Designing a minibinder against a Spo0A C-terminal domain

This site asks a binder to cover greasy side chains bordered by charged ones, while also meeting a loop with exposed backbone groups. Burying hydrophobic surface is favorable, but stripping water from a charge or a hydrogen-bonding group costs energy unless a new partner takes its place.

The target is a Spo0A C-terminal domain-containing protein from a Clostridiales bacterium: MNEKELFHMRKIIKLTLIKIGIRCDLIGFVYLCYAVELVILDPELSFHLCKELYVKIGEKFNVAKTSSIERSIRHAIDIAQVEKNFLILNEMFGSLLYSINDKPTSGELIRLVAEYYRLGLYKEQLKIN

The starting binder has 94 residues: SLDGLSDAELKAAALRLMREILDFLERSGGKDSLQAWLIRMILRRAESVSLEGLLRITEGILEQQSRSRPSEKIERFKAAAAEIRAVYDRQQRQ

This is the structural model for those sequences.
């Protein structure tokens, strides 16, 4: 993947997380952006959060404990649920994935955002040049 | 020919195609466990998925497979999806 393609991918990931309601001023947003990028490039990582994915995030951001990464991501999801529900995910995929009181797990959110990008679903739903 | 199918029958055809794609992915042992995960998530909620959403996901999966792991089976799946898409699009214009 070349530099232009990486820049485009990173922009789409950010816009997608913002659309979902993840606040961009939280450290969990930064971790989610990188997590999704890694999963787009290597989808198997999304099934090995603590042992592989979060280890790579910790290396990137100099965070010693993977539990801190999970807590930061969890916090970002919890705030998004308080401020907004996750019903937008249903619209994004055309399926009732979540009810008004449901929230995704960290792994579910990372996998859904990665798939949203990989399948090109964003092309009709995000305003991107 | 899929002409003359009701919306429900057309959706049933798309769901059968999705199940065939899942079976293909699982047999191939491909590194696309994420595609398989999403298909399973959708199929568990088959009653709630819209035909438009199902087609978009199916087309996206098949386009990725065509680029990374081309095969005659993938091309047959793409043809089936295109036929369902064509009928769906004609029905929306009425």
């Amino acid at each position: 993947m070349n530099e232009k393609e990486l820049f485009h991918m990173r922009k789409i990931i950010k816009l997608t997380l913002i659309k979902i309601g993840i606040r961009c001023d939280l450290i969990g947003f930064v971790y989610l952006c990188y997590a999704v990028e890694l999963v787009i490039l290597d989808p198997e990582l999304s099934f090995h959060l603590c042992k592989e994915l979060y280890v790579k995030i910790g290396e990137k951001f100099n965070v010693a404990k993977t539990s801190s990464i999970e807590r930061s991501i969890r916090h970002a999801i919890d705030i998004a649920q308080v401020e907004k529900n996750f019903l937008i995910l249903n619209e994004m995929f055309g399926s009732l994935l979540y009810s008004i009181n449901d929230k995704p797990t960290s792994g579910e959110l990372i996998r859904l955002v990665a798939e949203y990008y990989r399948l090109g679903l964003y092309k009709e739903q995000l305003k991107i040049n | 020919s899929l002409d003359g199918l009701s919306d429900a029958e057309l959706k049933a055809a798309a769901l059968r195609l999705m199940r065939e794609i899942l079976d293909f992915l699982e047999r191939s042992g491909g590194k696309d466990s994420l595609q398989a995960w999403l298909i399973r998530m959708i199929l568990r909620r088959a009653e709630s998925v819209s035909l438009e959403g199902l087609l978009r996901i199916t087309e996206g999966i098949l386009e990725q497979q065509s680029r990374s792991r081309p095969s005659e089976k993938i091309e047959r799946f793409k043809a089936a999806a295109a036929e369902i898409r064509a009928v769906y699009d004609r029905q929306q214009r009425q």

Every structure and binding effect here is computed, not measured.

The binder's helix 2 lies across the target's Phe47, Phe93 and Arg111 to Arg118, and reaches the target loop from Gly94 to Tyr98. Its helix 3 meets the target's Phe93 and Arg118 to Glu124. Each candidate is compared with the parent sequence, the best design so far, and every changed residue belongs to the binder.

Candidate 1. Asp32 to Gly comes with Ser48 to Lys. Asp32 forms a salt bridge with target Arg118, while Ser48 packs against target Leu96 and hydrogen-bonds to its backbone. Here the changes lower predicted binding. Lys48 keeps a backbone bond to Leu96, but Gly32 has no steady partner, and binder Arg56 loses its bond to target Leu121. These polar losses may explain the drop.

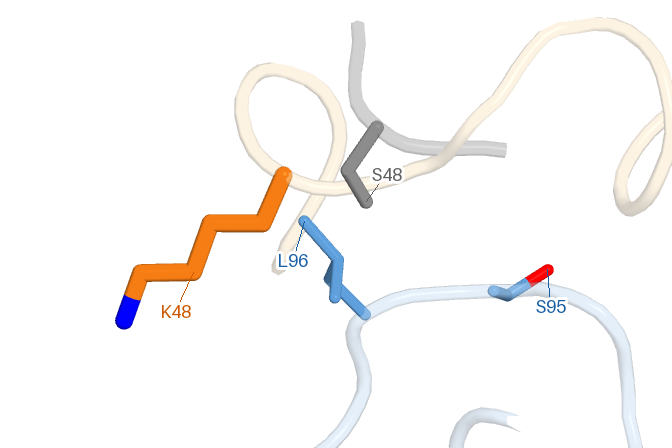
Ser48 to Lys beside target Ser95 and Leu96, with the old side chain gray, the new one orange and target residues blue. In every panel, a dashed line is a polar contact in that particular model; the text goes by what most predictions agree on, which may be fewer bonds.

Candidate 2. Leu34 to Glu comes with Arg45 to Leu. Leu34 nestles among target Pro43, Arg111, Glu115 and Arg118; Arg45 bonds to the backbone of target Leu96 and rests on Leu97. The pair renders the binder far less sticky in the model. No reliable bound arrangement emerges. Burying a carboxylate near Glu115 is a plausible cause, though losing Arg45 may contribute.

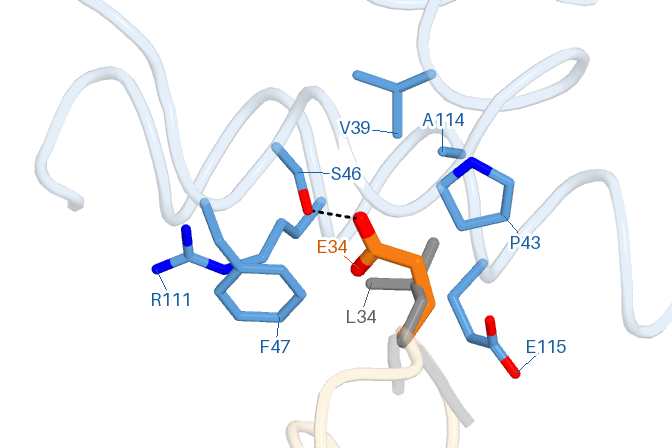
Leu34 to Glu among target Pro43, Arg111 and Glu115.

Candidate 3. Ser50 to Ala comes with Gln64 to Arg. Ser50 makes a backbone-to-backbone bond with target Gly94, and Gln64 lies against target Arg118, bonding to its backbone. Predicted binding is worse than the parent's. These contacts all survive, but Arg64 puts a positive charge beside Arg118, so repulsion is a likely cost.

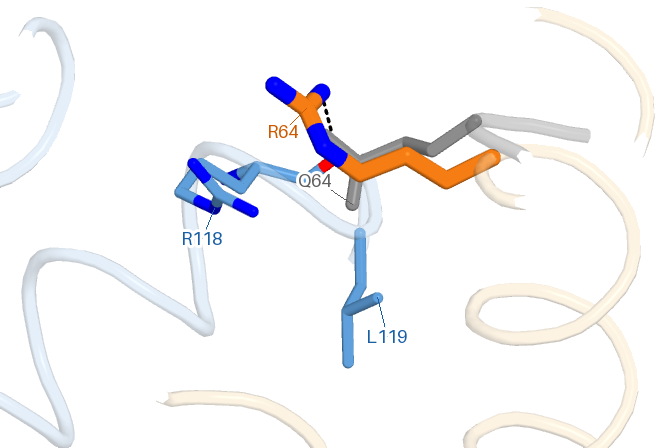
Gln64 to Arg near target Arg118 and Leu119.

Candidate 4. Leu34 to Arg comes with Ser48 to Ala, altering the residues against target Pro43 and Leu96, respectively. Computed affinity turns out much lower. The model cannot place the binder with confidence. Both charge signs at position 34 now accompany large drops, suggesting a need for hydrophobic packing there.

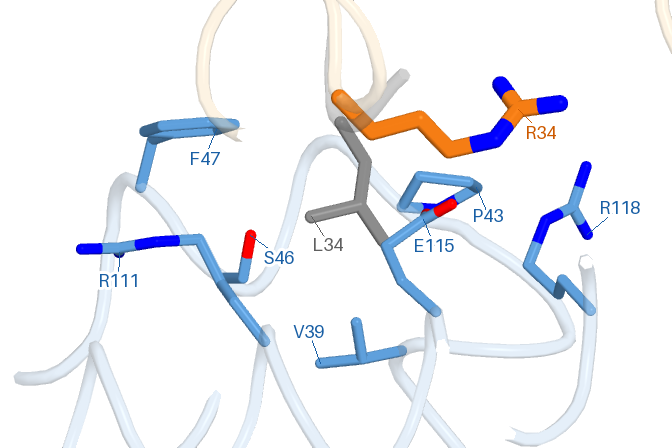
Leu34 to Arg among target Pro43, Arg111, Glu115 and Arg118.

Candidate 5. Ser50 to Thr comes with Arg56 to Asn. Ser50 bonds to target Gly94; Arg56 packs on target Leu121, bonds to its backbone and pairs with Glu124. Under these changes the predicted interface becomes stronger, and this becomes the parent sequence. Thr50 keeps the Gly94 bond, while Asn56 only grazes Leu121. The contacts do not explain the gain, and neither change can be credited alone.

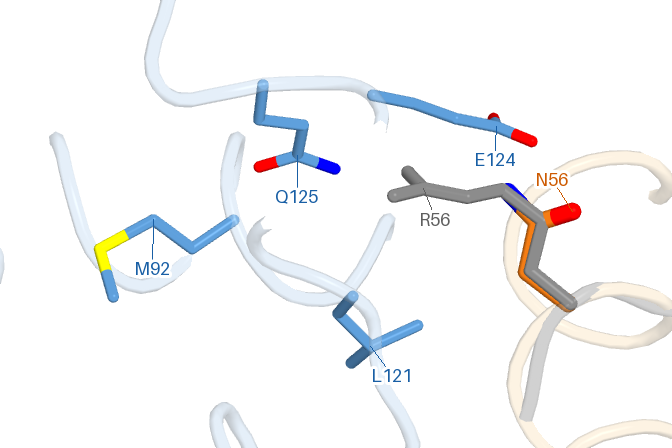
Arg56 to Asn near target Leu121 and Glu124.

Candidate 6. Leu34 to Asp comes with Thr50 to Gln. Leu34 packs between target Pro43 and Arg118, and Thr50 holds the bond to target Gly94. Here the changes sharply lower predicted binding. Asp34 bonds to target Ser46 but sits near the like charge of Glu115, and Gln50 loses the Gly94 bond. Binder Asp32, Ser33 and Ser48 also lose polar contacts, suggesting that both ends of helix 2 are disturbed.

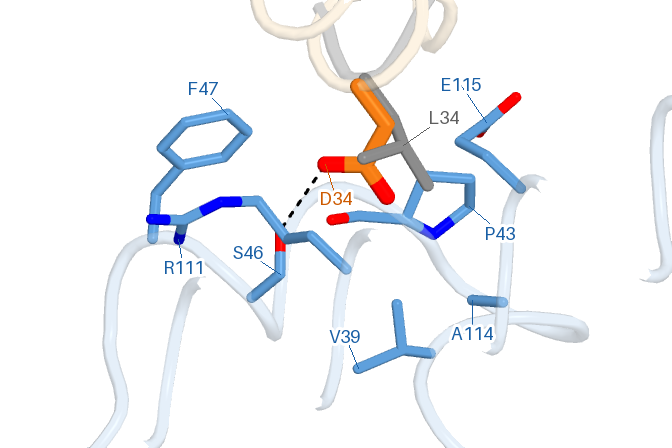
Leu34 to Asp among target Ser46, Arg111 and Glu115.

Candidate 7. Gly60 to Glu comes with Ile61 to Val. Gly60 brushes target Leu119, and Ile61 packs against it. The modelled binder becomes much less sticky. Both new residues contact Leu119, and helix 2 gains some packing, but binder Asp32 and Leu34 let go of target Arg118, and Arg45 loses its Leu96 bond. A charged side chain against leucine may force the helices to shift.

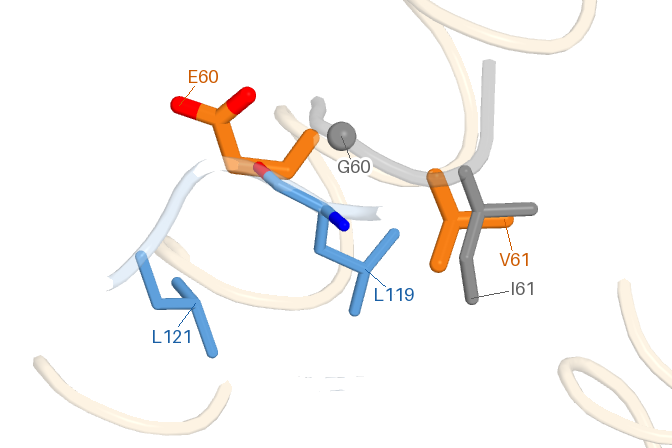
Gly60 to Glu and Ile61 to Val near target Leu119 and Leu121.

Candidate 8. Asp32 to Gly comes with Ile57 to Arg. Asp32 pairs with target Arg118, and Ile57 rests on target Phe93. Computed binding is far worse than the parent's. Arg57 bonds to the Phe93 backbone and packs on Phe93 and Leu121, but the salt bridge goes, and binder Leu34 slips off target Glu115 and Arg118. One hydrogen bond probably cannot pay for a charge in this greasy patch.

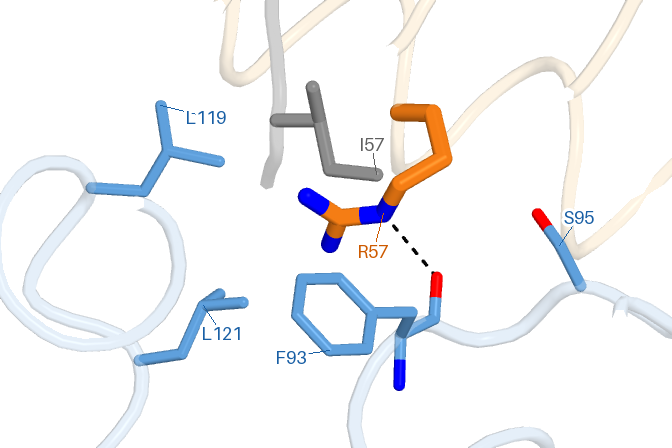
Ile57 to Arg beside target Phe93 and Leu121.

Candidate 9. Arg45 to His comes with Asn56 to Arg. In this parent, Arg45 packs on target Leu97 and bonds to the backbones of Leu96 and Leu97, while Asn56 skims target Leu121. Predicted affinity turns out essentially unchanged, so the parent stays. His45 keeps the packing and the Leu96 bond, and Arg56 regains its hold on Leu121 and Glu124. Binder Asp32 loses its salt bridge, so gains and losses may cancel.

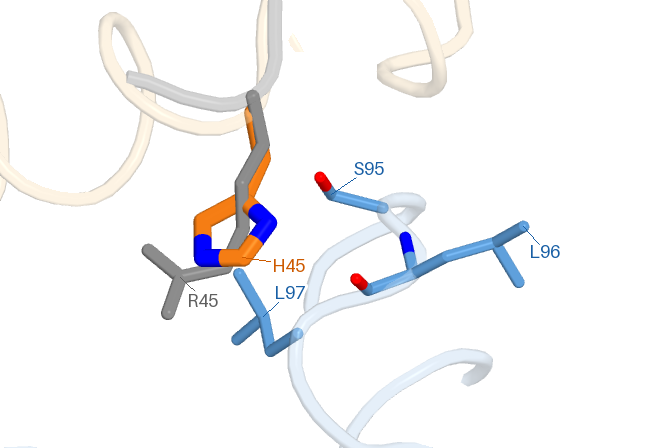
Arg45 to His beside target Leu96 and Leu97.

Candidate 10. Ser48 to Phe comes with Ile57 to Met. Ser48 bonds to target Leu96, and Ile57 packs on target Phe93. Under these changes the modelled interface becomes weaker. Both replacements still pack, but the bond from position 48 disappears, and binder Arg45 loses Leu97 and its Leu96 bond. The ring may crowd the target loop.

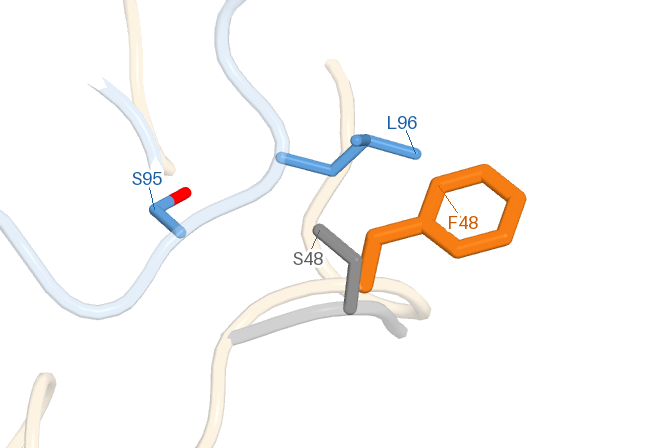
Ser48 to Phe beside target Ser95 and Leu96.

Candidate 11. Met41 to Glu comes with Ser48 to His. Met41 lightly touches target Leu97, Tyr98 and Leu112, and Ser48 bonds to target Leu96. Here the changes reduce predicted binding. Glu41 finds no steady partner, His48 packs without the bond, and binder Asp32 and Leu34 lose target Arg118. Glutamate probably suits these hydrophobic neighbors poorly.

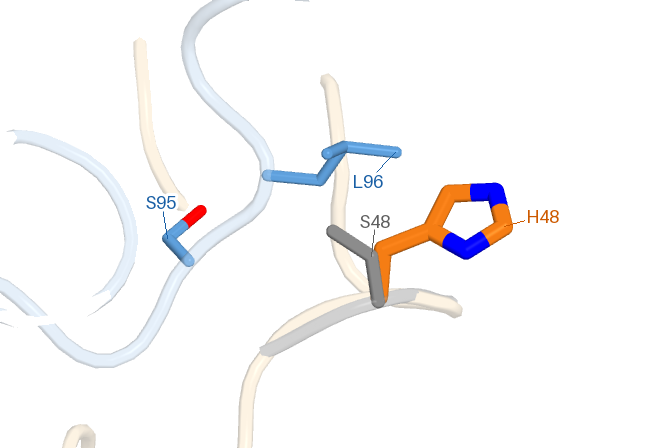
Ser48 to His beside target Ser95 and Leu96.

Candidate 12. Ser33 to Val comes with Asn56 to Tyr. Ser33 bonds to target Glu44 and touches Phe47; Asn56 hardly reaches target Leu121. The pair renders the binder less sticky in the prediction. Val33 adds packing but cannot keep the bond, while Tyr56 packs on target Phe93 and Leu121 and bonds to Gln125. Binder Asp32 loses its salt bridge and Leu34 leaves Glu115 and Arg118, perhaps outweighing the new contacts.

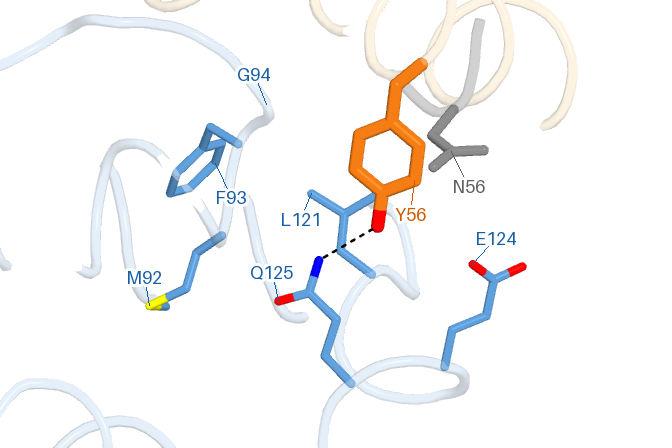
Asn56 to Tyr among target Phe93, Leu121 and Gln125.

Candidate 13. Leu38 to Ile comes with Ser48 to Trp. Leu38 packs on target Phe93 and Glu115, and Ser48 bonds to target Leu96. Modelled binding falls below the parent's. Ile38 keeps the same partners, while Trp48 packs on Leu96 without bonding. That loss recurs with each aromatic ring tried here and is a likely contributor.

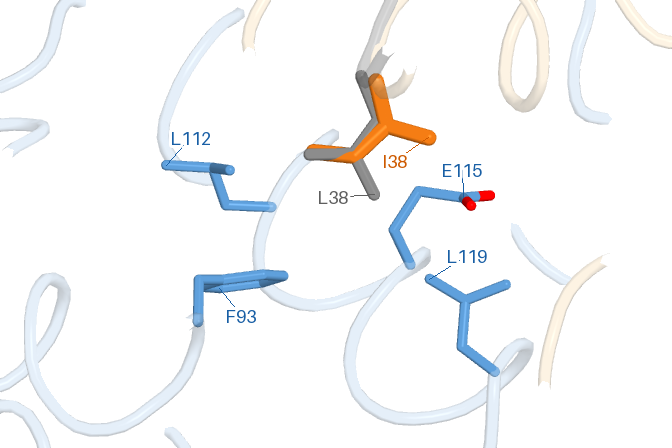
Leu38 to Ile near target Phe93 and Glu115.

Candidate 14. Gly30 to Leu comes with Ile42 to Arg. Gly30 just reaches target Glu44, and Ile42 grazes target Ser95 and Leu97. Predicted affinity turns out much lower. No convincing complex forms, so contacts offer no explanation. The binder's own fold may need a flexible loop glycine or a hydrophobic residue at 42.

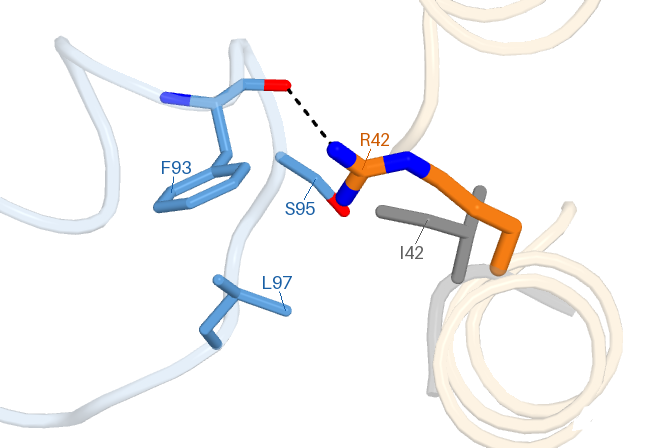
Ile42 to Arg near target Phe93, Ser95 and Leu97.

Candidate 15. Gln35 to Asn comes with Gln64 to Val. Gln35 brushes target Glu115 and Arg118, while Gln64 packs on and hydrogen-bonds to Arg118. Under these changes the computed interface becomes stronger, giving a new parent sequence. Asn35 remains a light contact, Val64 keeps only the packing, and binder Ser48 gains a bond to target Ser95. Valine may cover the arginine's hydrocarbon stem at little desolvation cost, though its effect is not isolated.

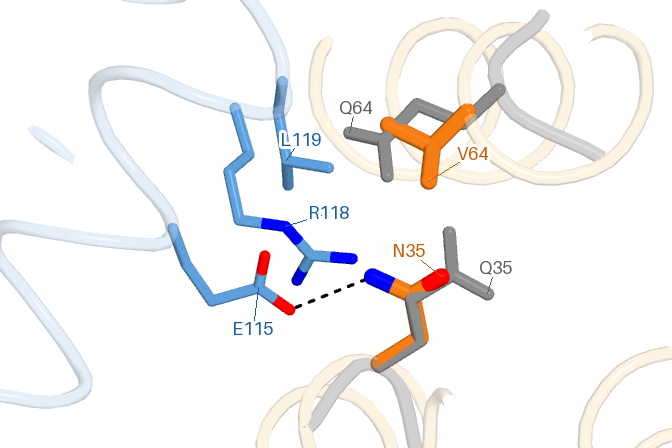
Gln64 to Val and Gln35 to Asn near target Glu115, Arg118 and Leu119.

Candidate 16. Val49 to Tyr comes with Gly53 to Leu. Val49 rests on target Ser95, and Gly53 skims target Phe93 and Gly94. Here the changes greatly lower predicted binding. Tyr49 bonds to Gly94 and Ser95, and Leu53 packs on Gly94, but binder Ser48 and Thr50 lose their bonds to this loop. The added bulk probably displaces them.

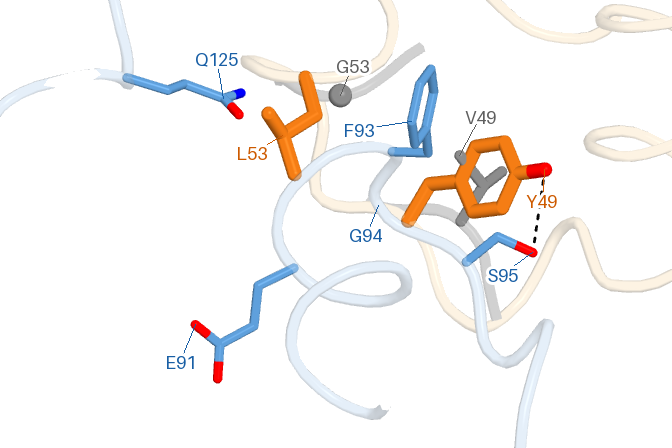
Val49 to Tyr and Gly53 to Leu near target Phe93, Gly94 and Ser95.

Candidate 17. Arg45 to Lys comes with Gly60 to Asn. Arg45 lies on target Leu97, and Gly60 brushes target Leu119. The binder is predicted to be far less sticky. Lys45 moves to Leu96 and Asn60 packs on Leu119, while binder Ser48 loses both loop bonds and Val64 leaves target Arg118. As in candidate 7, position 60 may lack room for a larger polar residue.

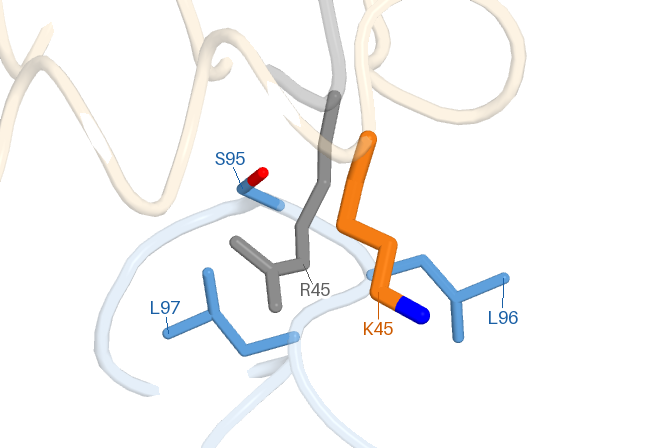
Arg45 to Lys beside target Leu96 and Leu97.

Candidate 18. Gly53 to Leu comes with Asn56 to His. Gly53 sits lightly by target Phe93 and Gly94, and Asn56 by target Leu121. Computed binding is worse than the parent's. Leu53 packs on Phe93 and Gly94, and His56 on target Glu124, but binder Asp32 loses its salt bridge. Leucine may again be wedging open a close approach.

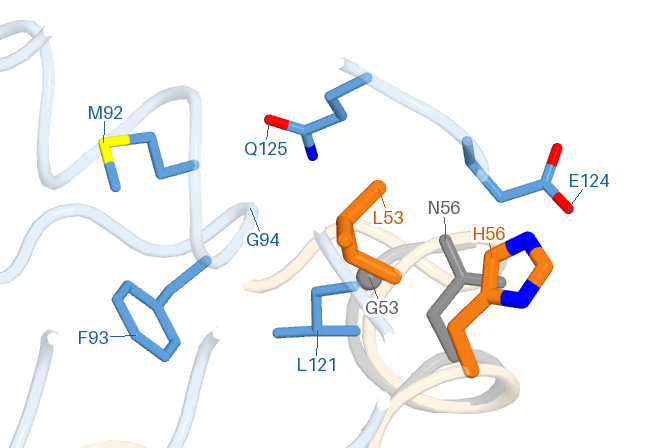
Gly53 to Leu and Asn56 to His near target Phe93, Gly94 and Glu124.

Candidate 19. Leu34 to Lys comes with Ile57 to Phe. Leu34 packs among target Pro43, Arg111, Glu115 and Arg118, and Ile57 on target Phe93. Predicted affinity turns out far lower. The binder finds no dependable position. This fits the other charged replacements at 34, although the larger ring at 57 may share the cost.

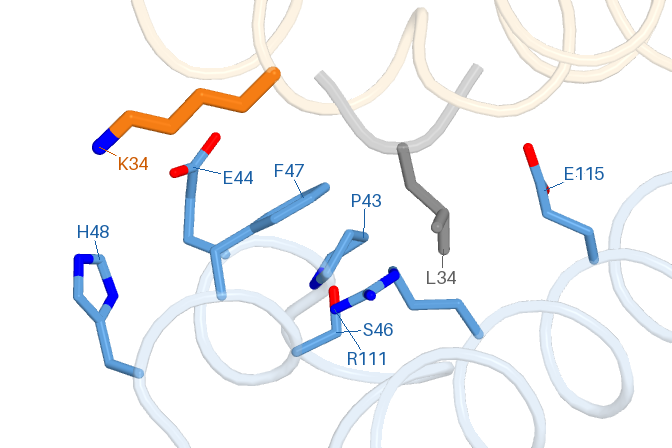
Leu34 to Lys, laid onto the parent's pose, among target Pro43, Arg111 and Glu115.

The best design is candidate 15, which carries Gln35 to Asn, Ser50 to Thr, Arg56 to Asn and Gln64 to Val. Its interface is modelled with confidence, and it is predicted to bind far better than the start.

Its sequence is: SLDGLSDAELKAAALRLMREILDFLERSGGKDSLNAWLIRMILRRAESVTLEGLLNITEGILEVQSRSRPSEKIERFKAAAAEIRAVYDRQQRQ

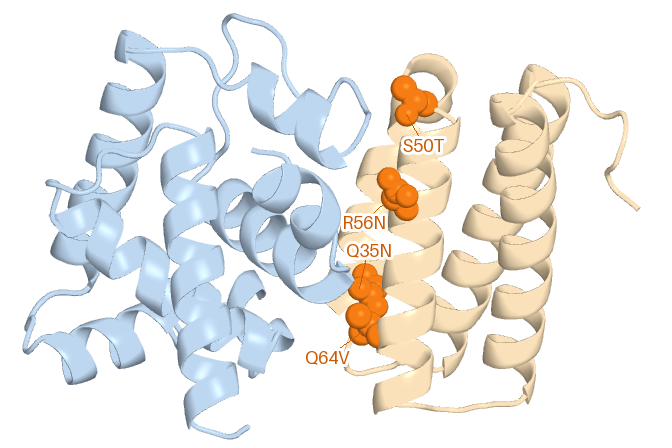
The final complex, with the target pale blue, the binder pale orange and the side chains that differ from the start as orange spheres.

Because changes come in pairs, the preferences at single positions are inferences. The predictions favor a hydrophobic center, with binder Leu34 between target Pro43 and Arg118, Leu38 and Ile57 on target Phe93, and Ile61 on target Leu119. Binder Trp37, never varied, covers target Phe47 and Leu112. At the target loop they favor small residues that preserve hydrogen bonds: binder Ser48 to Ser95 and Leu96, and the Thr50 backbone to Gly94. Arginine or histidine at 45 can cover target Leu97. At the rim, the best design keeps binder Ser33 on target Glu44 and sets Asp32 and the compact, uncharged Val64 against target Arg118, while position 56 needs no salt bridge.

The predictions disfavor charges at binder positions 34, 41 and 57, a positive charge at 64, aromatic rings at 48, and bulk in place of Gly53 or Gly60. Above all, they disfavor extra contacts gained at the expense of the Leu34 packing or the bonds to the target loop.